# A nanobody interface with a bacterial VRR-NUC domain-containing protein

The target was a bacterial VRR-NUC domain-containing protein: MPKKKKPLIPLLPEVMDFRLANDERLEKKIQSDIMKYLKSVPYSSFAKIAQGPWSKDGVSDIVGCFYGRSVVMEVKRKTTEPTALQATYLNDNVKARGFSAVVRSVPDAKEVIRRIWFQIRNEI

The starting nanobody, numbered sequentially along its chain, was: EVQLVESGGGLVQAGDSLRLSCTASGRISSFADMAWFRQAPGKEREFVSVISLSDGSTDYADSVRGRFSISADSAKNTVYLQMNSLKPEDTAVYYCAVDLFGTLKERQSEELANHWGQGTQVTVSS

The two are predicted to dock like this:
Amino acid sequence: MPKKKKPLIPLLPEVMDFRLANDERLEKKIQSDIMKYLKSVPYSSFAKIAQGPWSKDGVSDIVGCFYGRSVVMEVKRKTTEPTALQATYLNDNVKARGFSAVVRSVPDAKEVIRRIWFQIRNEI
Amino acid sequence: EVQLVESGGGLVQAGDSLRLSCTASGRISSFADMAWFRQAPGKEREFVSVISLSDGSTDYADSVRGRFSISADSAKNTVYLQMNSLKPEDTAVYYCAVDLFGTLKERQSEELANHWGQGTQVTVSS
């Protein structure tokens, strides 16, 4: 008999989840190009988090800040979704009043930045 | 802080050419989009042209396509709008705008601009 699967953890509605472009490249290449874009964003500081034996499970691929607000992004290919641990991390950051997103292309990352800026532009 | 200064407007005759310049002070990201909008008397501000600094790609409003050309000189922090075959309906205040986050080319919406210039008047007489 199949073993009981862990339940999927749904993303909170505040987690941005985009598929604005059809980028079919390998996830590592998509992530590299997203980081190149994010490094160009003024008033921000982003870092790629290497997943290794010493890293905490579920931490998003990209973490940083934009105008002092926490921003975390999970990089996925167009047909894949965050794991339960990744979804928990994204949801927890939103509960802490940060911004969380799933991005699958550079246009997705641009949209994340645009939506955050629109939300905060009257405060900054 | 980014500030934009337009120049090159003036009074010309129909059929003439004119070149607008927009110089940015301050730091402009290599992923920024820069654009021209215009507002004729009694009309809403409308998109004219955009260039993405990341790859040099451009787009134009249908009313100016084939007559206007946008370009950038990153060494001078300057964007140009070459306007050829000018018509009286091109009469407007032309505004330079920048989107520091690189989303304006896809959306062509003025609400995406982070900074605006003061505008430069172009008047085309018959």

All structures and binding outcomes described here were predicted computationally, and none was measured.

## The binder loops and the target helix around Arg114

The first round combined p.Phe101Ile and p.Glu111Arg in the binder's CDR3. Phe101 had rested among target Val41, Pro42, Phe66, Ile113 and Trp117, its backbone hydrogen-bonded to target Tyr37, while binder Glu111 had lain against target Phe118. Computed binding went down sharply, and the starting sequence remained the working design. The variant could not be placed reliably on the target. A poorer fit in the hydrophobic pocket may have been responsible, as may the charge reversal.

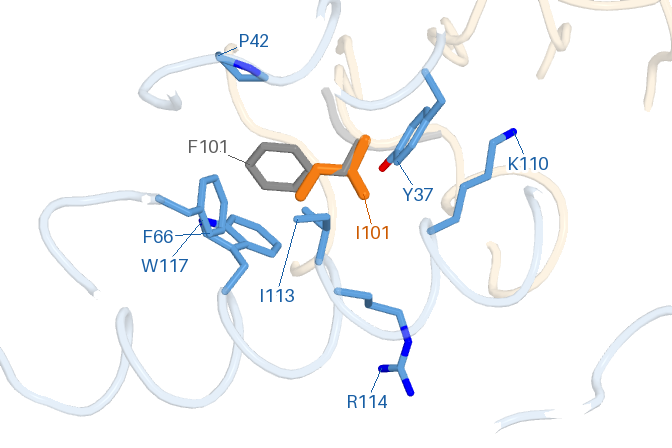
Binder substitution p.Phe101Ile, with the old side chain in gray, the new one in orange and target residues, including Phe66, Ile113 and Trp117, in blue. These views use one predicted model apiece and draw its polar contacts as dashes; the text counts only contacts that most of the models share.

Round two introduced p.Ser29Pro in CDR1 and p.Arg107His in CDR3. Ser29 had hydrogen-bonded to target Ser40, and Arg107 had formed a salt bridge with target Glu111 while lying close to the like-charged target Arg114. The pair ranked far higher and became the working design. Pro29 now met target Pro42, while His107 hydrogen-bonded to target Glu111 and leaned on Arg114. Relief of charge repulsion and the new nonpolar contact were both plausible causes, though their shares could not be separated.

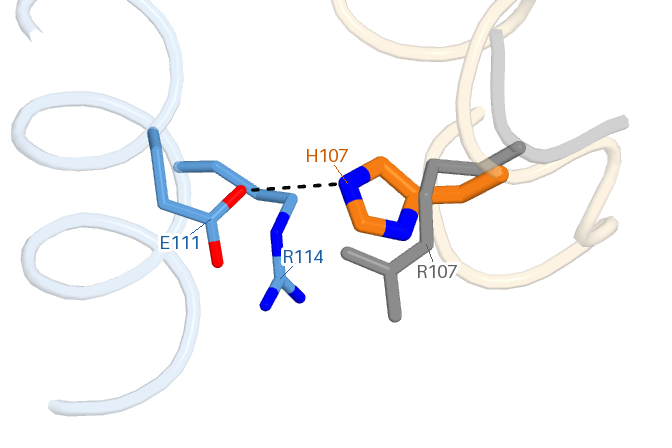
Binder substitution p.Arg107His beside target Glu111 and Arg114.

In round three, p.Phe101Ile was made alone, replacing the ring that sat between target Val41, Pro42, Phe66, Ile113 and Trp117. The variant was predicted to bind far worse and was dropped. No dependable binding geometry emerged, suggesting that a shorter, branched side chain could not fill this pocket, despite being hydrophobic.

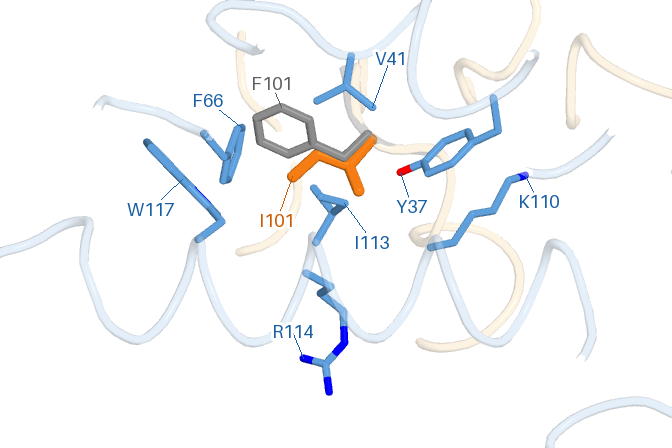
Binder substitution p.Phe101Ile among target residues including Val41, Phe66, Ile113 and Trp117.

The fourth round applied p.Leu112Glu to a CDR3 leucine that had touched target Arg114 and Phe118. Computed binding went up, and the substitution was carried forward. Glu112 kept both contacts and added a salt bridge to Arg114, so the gain probably came from pairing with a charge that leucine could only lie beside.

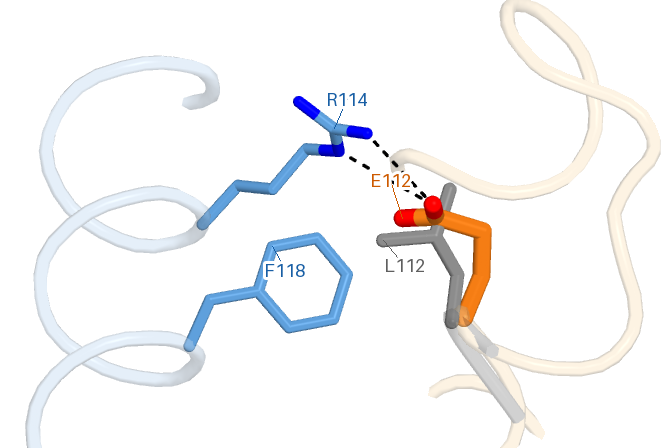
Binder substitution p.Leu112Glu with target Arg114 and Phe118.

Round five paired p.His107Phe with p.Glu112Ile. In the working design, His107 rested on target Arg114, with its earlier hydrogen bond not evident, and Glu112 paired with Arg114 and touched target Phe118. The variant ranked lower and was not kept. Phe107 still met Arg114, but Ile112 reached only Phe118. Loss of the salt bridge was a likely cause, although the loss of polarity at position 107 could also have mattered.

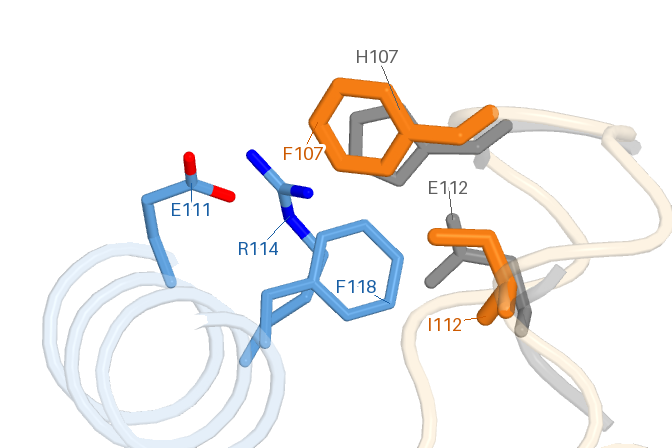
Binder substitutions p.Glu112Ile and p.His107Phe near target Glu111, Arg114 and Phe118.

## The target surface around Ser40 and Pro42

Round six made the CDR1 substitution p.Ser30Tyr, at a serine that had only grazed target Ser40. By the model, this variant was much less likely to bind, and the serine stayed. Tyr30 lay against target Lys36 and Ser40, while the binder's neighbouring Phe31 lost its contact with Lys36. The added ring may have disturbed an arrangement that already suited this helix.

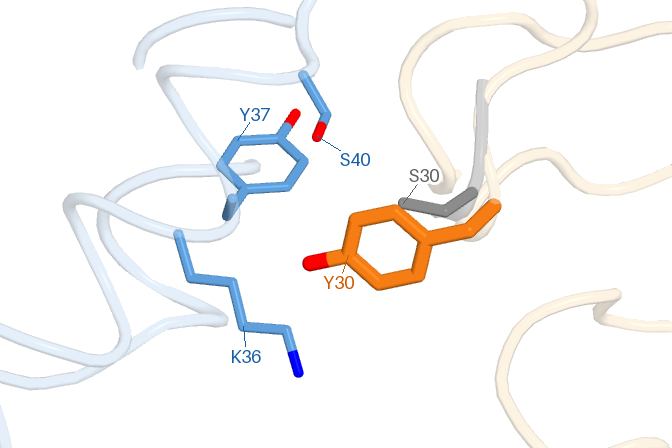
Binder substitution p.Ser30Tyr beside target Lys36, Tyr37 and Ser40.

In round seven, p.Pro29Ser and p.Phe101Ile replaced the proline adjoining target Pro42 and the ring occupying the hydrophobic pocket. Predicted binding fell steeply, and neither was retained. Ser29 merely brushed target Ser40. Ile101 kept the backbone hydrogen bond to target Tyr37 and touched Ile113, Arg114 and Trp117, but no longer reached Val41, Pro42 or Phe66. This supported the inference that isoleucine covered only one side of the pocket.

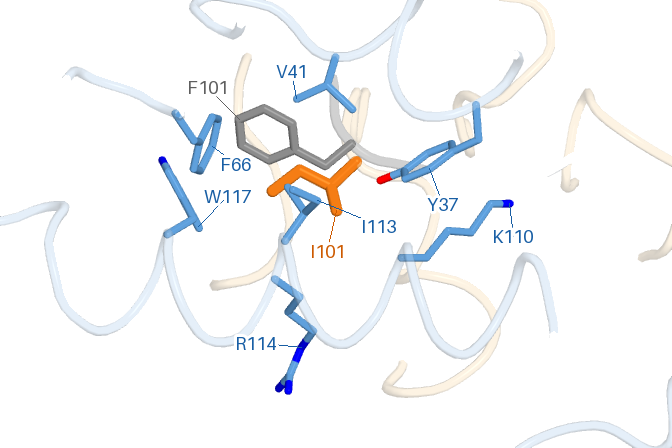
Binder substitution p.Phe101Ile with target residues including Tyr37, Phe66, Ile113, Arg114 and Trp117.

The eighth round joined p.Pro29Tyr to p.Thr103Ile. Pro29 had contacted target Pro42, and Thr103 in CDR3 had sat against target Lys110 and Arg114. The combination ranked far below the working design and was discarded. Tyr29 touched target Ser40 and Pro42, and Ile103 kept the threonine's neighbours, but binder Glu112 no longer nestled against Arg114. Extra bulk at either position might have shifted the loops.

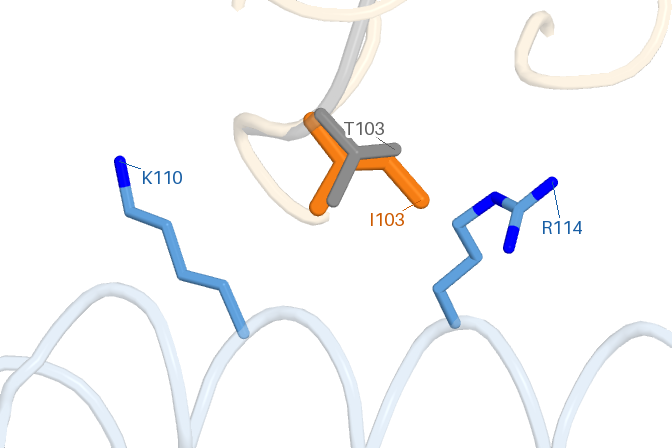
Binder substitution p.Thr103Ile next to target Lys110 and Arg114.

## The charged patch at target Lys110, Glu111 and Arg114

Round nine brought p.Gly102Asn and p.His107Tyr. The backbone of Gly102 had hydrogen-bonded to target Lys110, and His107 had rested on target Arg114. The variant was predicted to bind much worse, leaving the working design unchanged. Asn102 preserved the backbone bond and gained further contact with Lys110, including a hydrogen bond, while Tyr107 touched Arg114 and hydrogen-bonded to target Glu111. These contacts did not explain the decline; the loop may have needed a conformation that glycine adopts more easily.

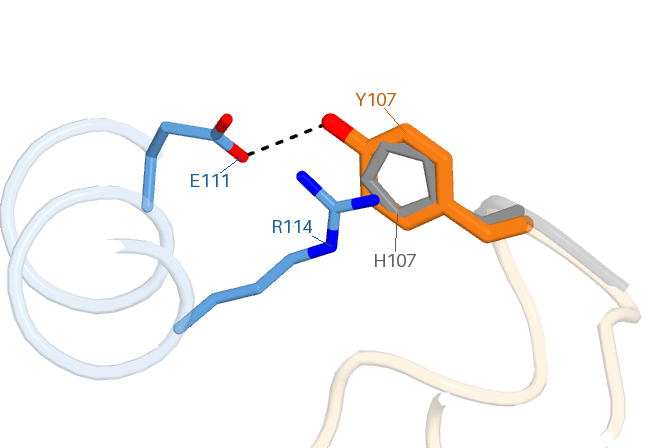
Binder substitution p.His107Tyr with target Glu111 and Arg114.

In round ten, p.Glu112Gln neutralised the residue that had touched target Phe118 and formed a salt bridge with target Arg114. Computed binding went down, so glutamate was retained. Gln112 made only glancing contact with either residue. Because the two side chains are nearly the same size, the comparison pointed to negative charge as the useful property.

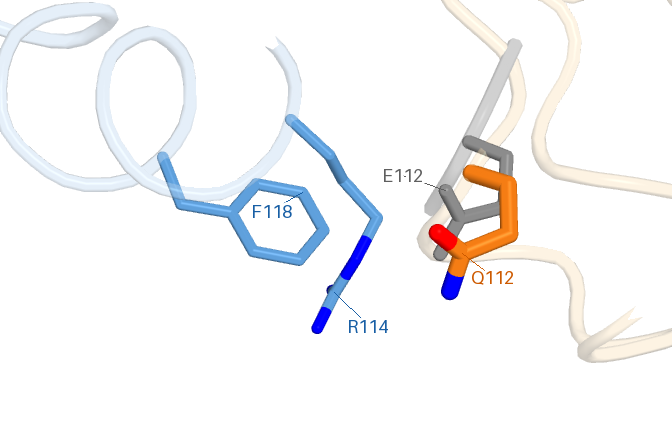
Binder substitution p.Glu112Gln beside target Arg114 and Phe118.

## Binder position 31 and the CDR3 loop

Round eleven combined p.Phe31Trp and p.Thr103His. Phe31 had lain along target Lys36, Tyr37 and Ser40, and Thr103 against target Lys110 and Arg114. The model made this variant far less likely to bind, and it was set aside. Trp31 kept Tyr37 and Ser40 but exchanged Lys36 for target Val106 and Lys110. His103 added a hydrogen bond to the Lys110 backbone, and binder Asn114 came into contact with target Trp117. The added contacts offered no clear explanation, though the larger rings may have altered how the binder was seated.

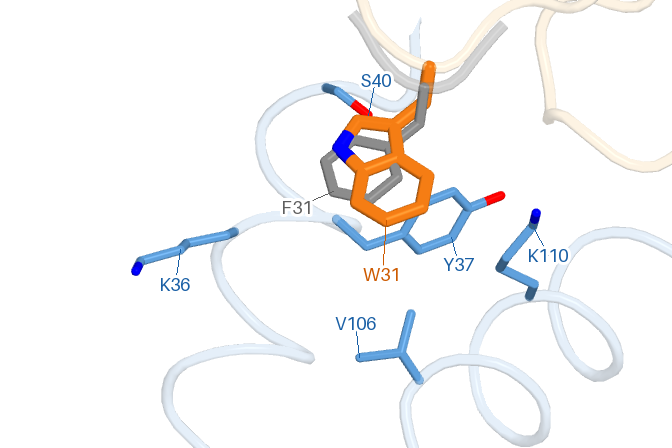
Binder substitution p.Phe31Trp among target Lys36, Tyr37, Ser40, Val106 and Lys110.

Round twelve introduced p.Phe31Tyr and p.Glu106Arg. Phe31 had contacted target Lys36, Tyr37 and Ser40, whereas Glu106 in CDR3 had no consistent partner. This variant ranked higher and became the working design. Tyr31 preserved the phenylalanine's contacts, and Arg106 reached Leu20 in a target loop, lying against it and hydrogen-bonding to its backbone. That extension of the interface was a plausible source of the gain, but neither substitution was tested alone.

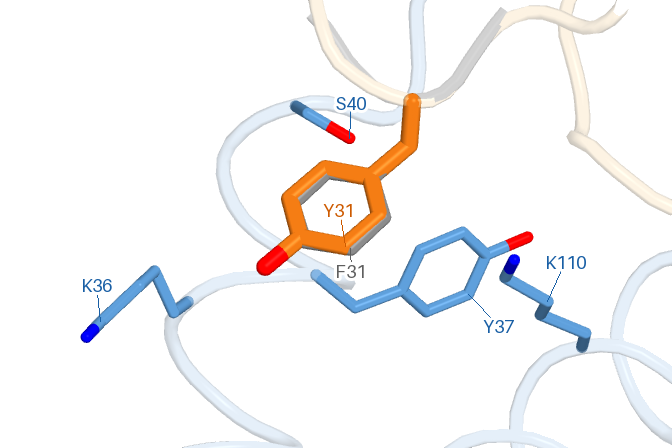
Binder substitution p.Phe31Tyr with target Lys36, Tyr37, Ser40 and Lys110.

The thirteenth round made p.Tyr31Asn and p.His107Phe. Tyr31 had covered target Lys36, Tyr37 and Ser40, while His107 had touched target Arg114 and was again hydrogen-bonded to target Glu111. Computed binding dropped greatly, and both were rejected. Asn31 hydrogen-bonded to Ser40 but lost Lys36, Phe107 kept only Arg114, and binder Arg106 lost its bond to the target Leu20 backbone. Both the missing ring at position 31 and the lost CDR3 hydrogen bonds may have contributed.

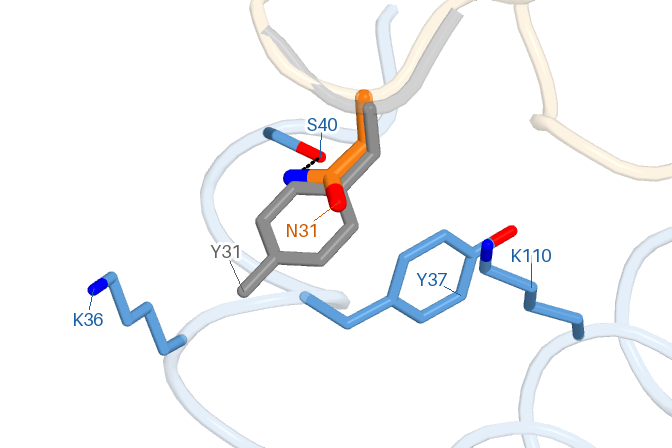
Binder substitution p.Tyr31Asn near target Lys36, Tyr37, Ser40 and Lys110.

In round fourteen, p.Gly102Arg replaced the glycine whose backbone bonded to target Lys110. The result ranked far lower, and glycine was kept. The model found no reliable arrangement of the complex. As with asparagine, a side chain here may have strained or crowded the loop, and arginine could also have been repelled by Lys110.

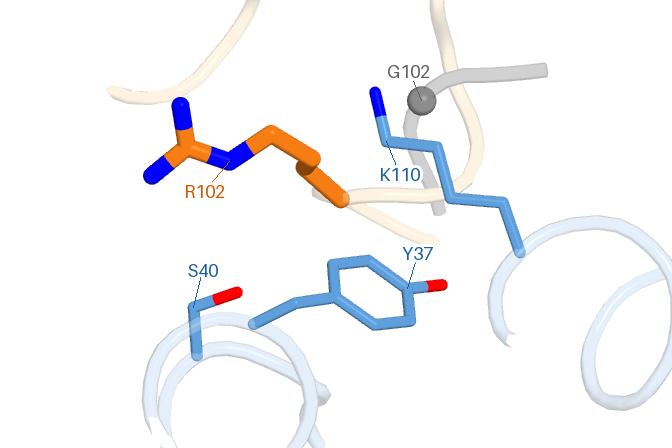
Binder substitution p.Gly102Arg with target Tyr37, Ser40 and Lys110.

Round fifteen coupled p.Thr103Asp with p.Ala113Val in CDR3. Thr103 had contacted target Lys110 and Arg114, and binder Ala113 had just skimmed target Trp117. Much worse binding was predicted, and the working design stood. With the binder's placement uncertain, no contacts could account for the loss. Putting an acid near basic target residues was evidently not sufficient in this combination.

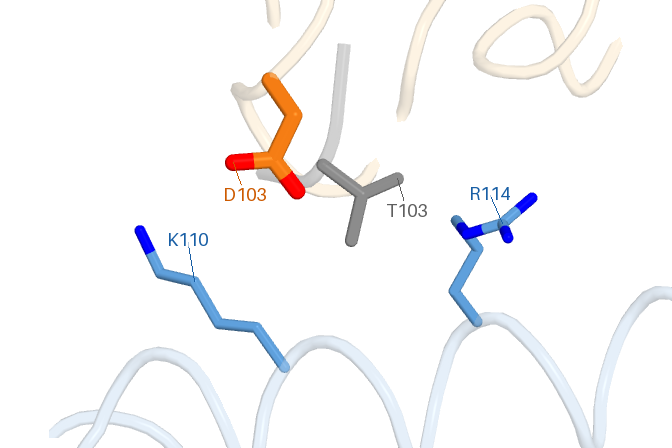
Binder substitution p.Thr103Asp beside target Lys110 and Arg114.

Round sixteen applied p.Tyr31Met and p.His107Asn, replacing the ring along target Lys36, Tyr37 and Ser40 and the histidine that engaged target Glu111 and Arg114. The variant was less likely to bind, by the model, and was not adopted. Met31 retained Tyr37 and Ser40 but not Lys36, and Asn107 touched Arg114 without bonding to Glu111. Either loss could have underlain the decline.

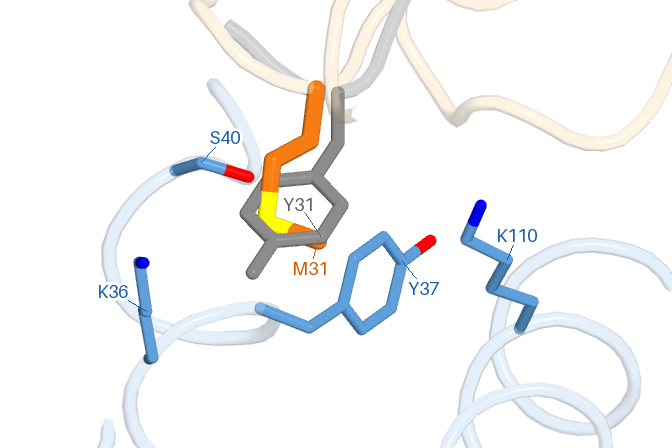
Binder substitution p.Tyr31Met among target Lys36, Tyr37, Ser40 and Lys110.

In round seventeen, p.Tyr31Leu accompanied p.Thr103Glu. The tyrosine had met target Lys36, Tyr37 and Ser40, and the threonine target Lys110 and Arg114. Computed binding went far down, and neither substitution was carried forward. No trustworthy complex was obtained, so the cause remained open, although the result echoed earlier variants that lacked a ring at position 31 or threonine at 103.

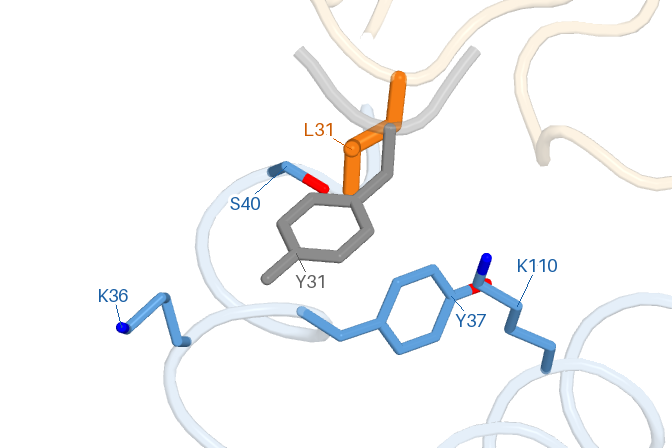
Binder substitution p.Tyr31Leu with target Lys36, Tyr37, Ser40 and Lys110.

## The interface as a whole

The best design overall came from round twelve and carried p.Ser29Pro, p.Phe31Tyr, p.Glu106Arg, p.Arg107His and p.Leu112Glu. It was predicted to bind far better than the starting nanobody, with a confidently modelled interface.

Its sequence was: EVQLVESGGGLVQAGDSLRLSCTASGRIPSYADMAWFRQAPGKEREFVSVISLSDGSTDYADSVRGRFSISADSAKNTVYLQMNSLKPEDTAVYYCAVDLFGTLKRHQSEEEANHWGQGTQVTVSS

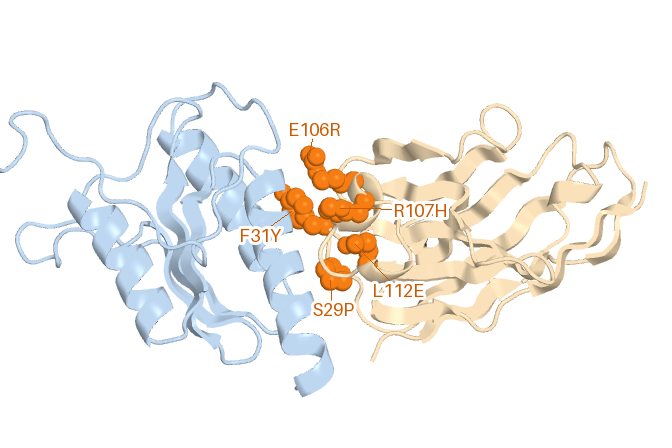
The final complex, with the target in pale blue, the binder in pale orange and side chains that differ from the start as orange spheres.

The predictions favored a CDR3 core in which Phe101 spanned the target's pocket from Val41, Pro42 and Phe66 to Ile113 and Trp117. Around it, binder Leu100 met target Pro42, Gly102 offered its backbone to target Lys110, and the small Thr103 lay against target Lys110 and Arg114. Target Arg114 was best matched by an acid at binder position 112 and by histidine at 107, which could hydrogen-bond to target Glu111 without arginine's full positive charge. The binder's own Glu111 covered target Phe118. In CDR1, the preferred designs had proline at 29 and a tyrosine or phenylalanine ring at 31, along target Lys36, Tyr37 and Ser40, while Arg106 in CDR3 extended the interface to target Leu20.

Single substitutions argued most directly against isoleucine at binder position 101, arginine at 102, tyrosine at 30 and removal of the charge at 112. Paired substitutions suggested, less certainly, avoiding larger or acidic residues at 103, and tryptophan or non-aromatic residues at 31. Overall, the predictions favored side chains matched in size and charge to their surroundings over those that simply made more contact.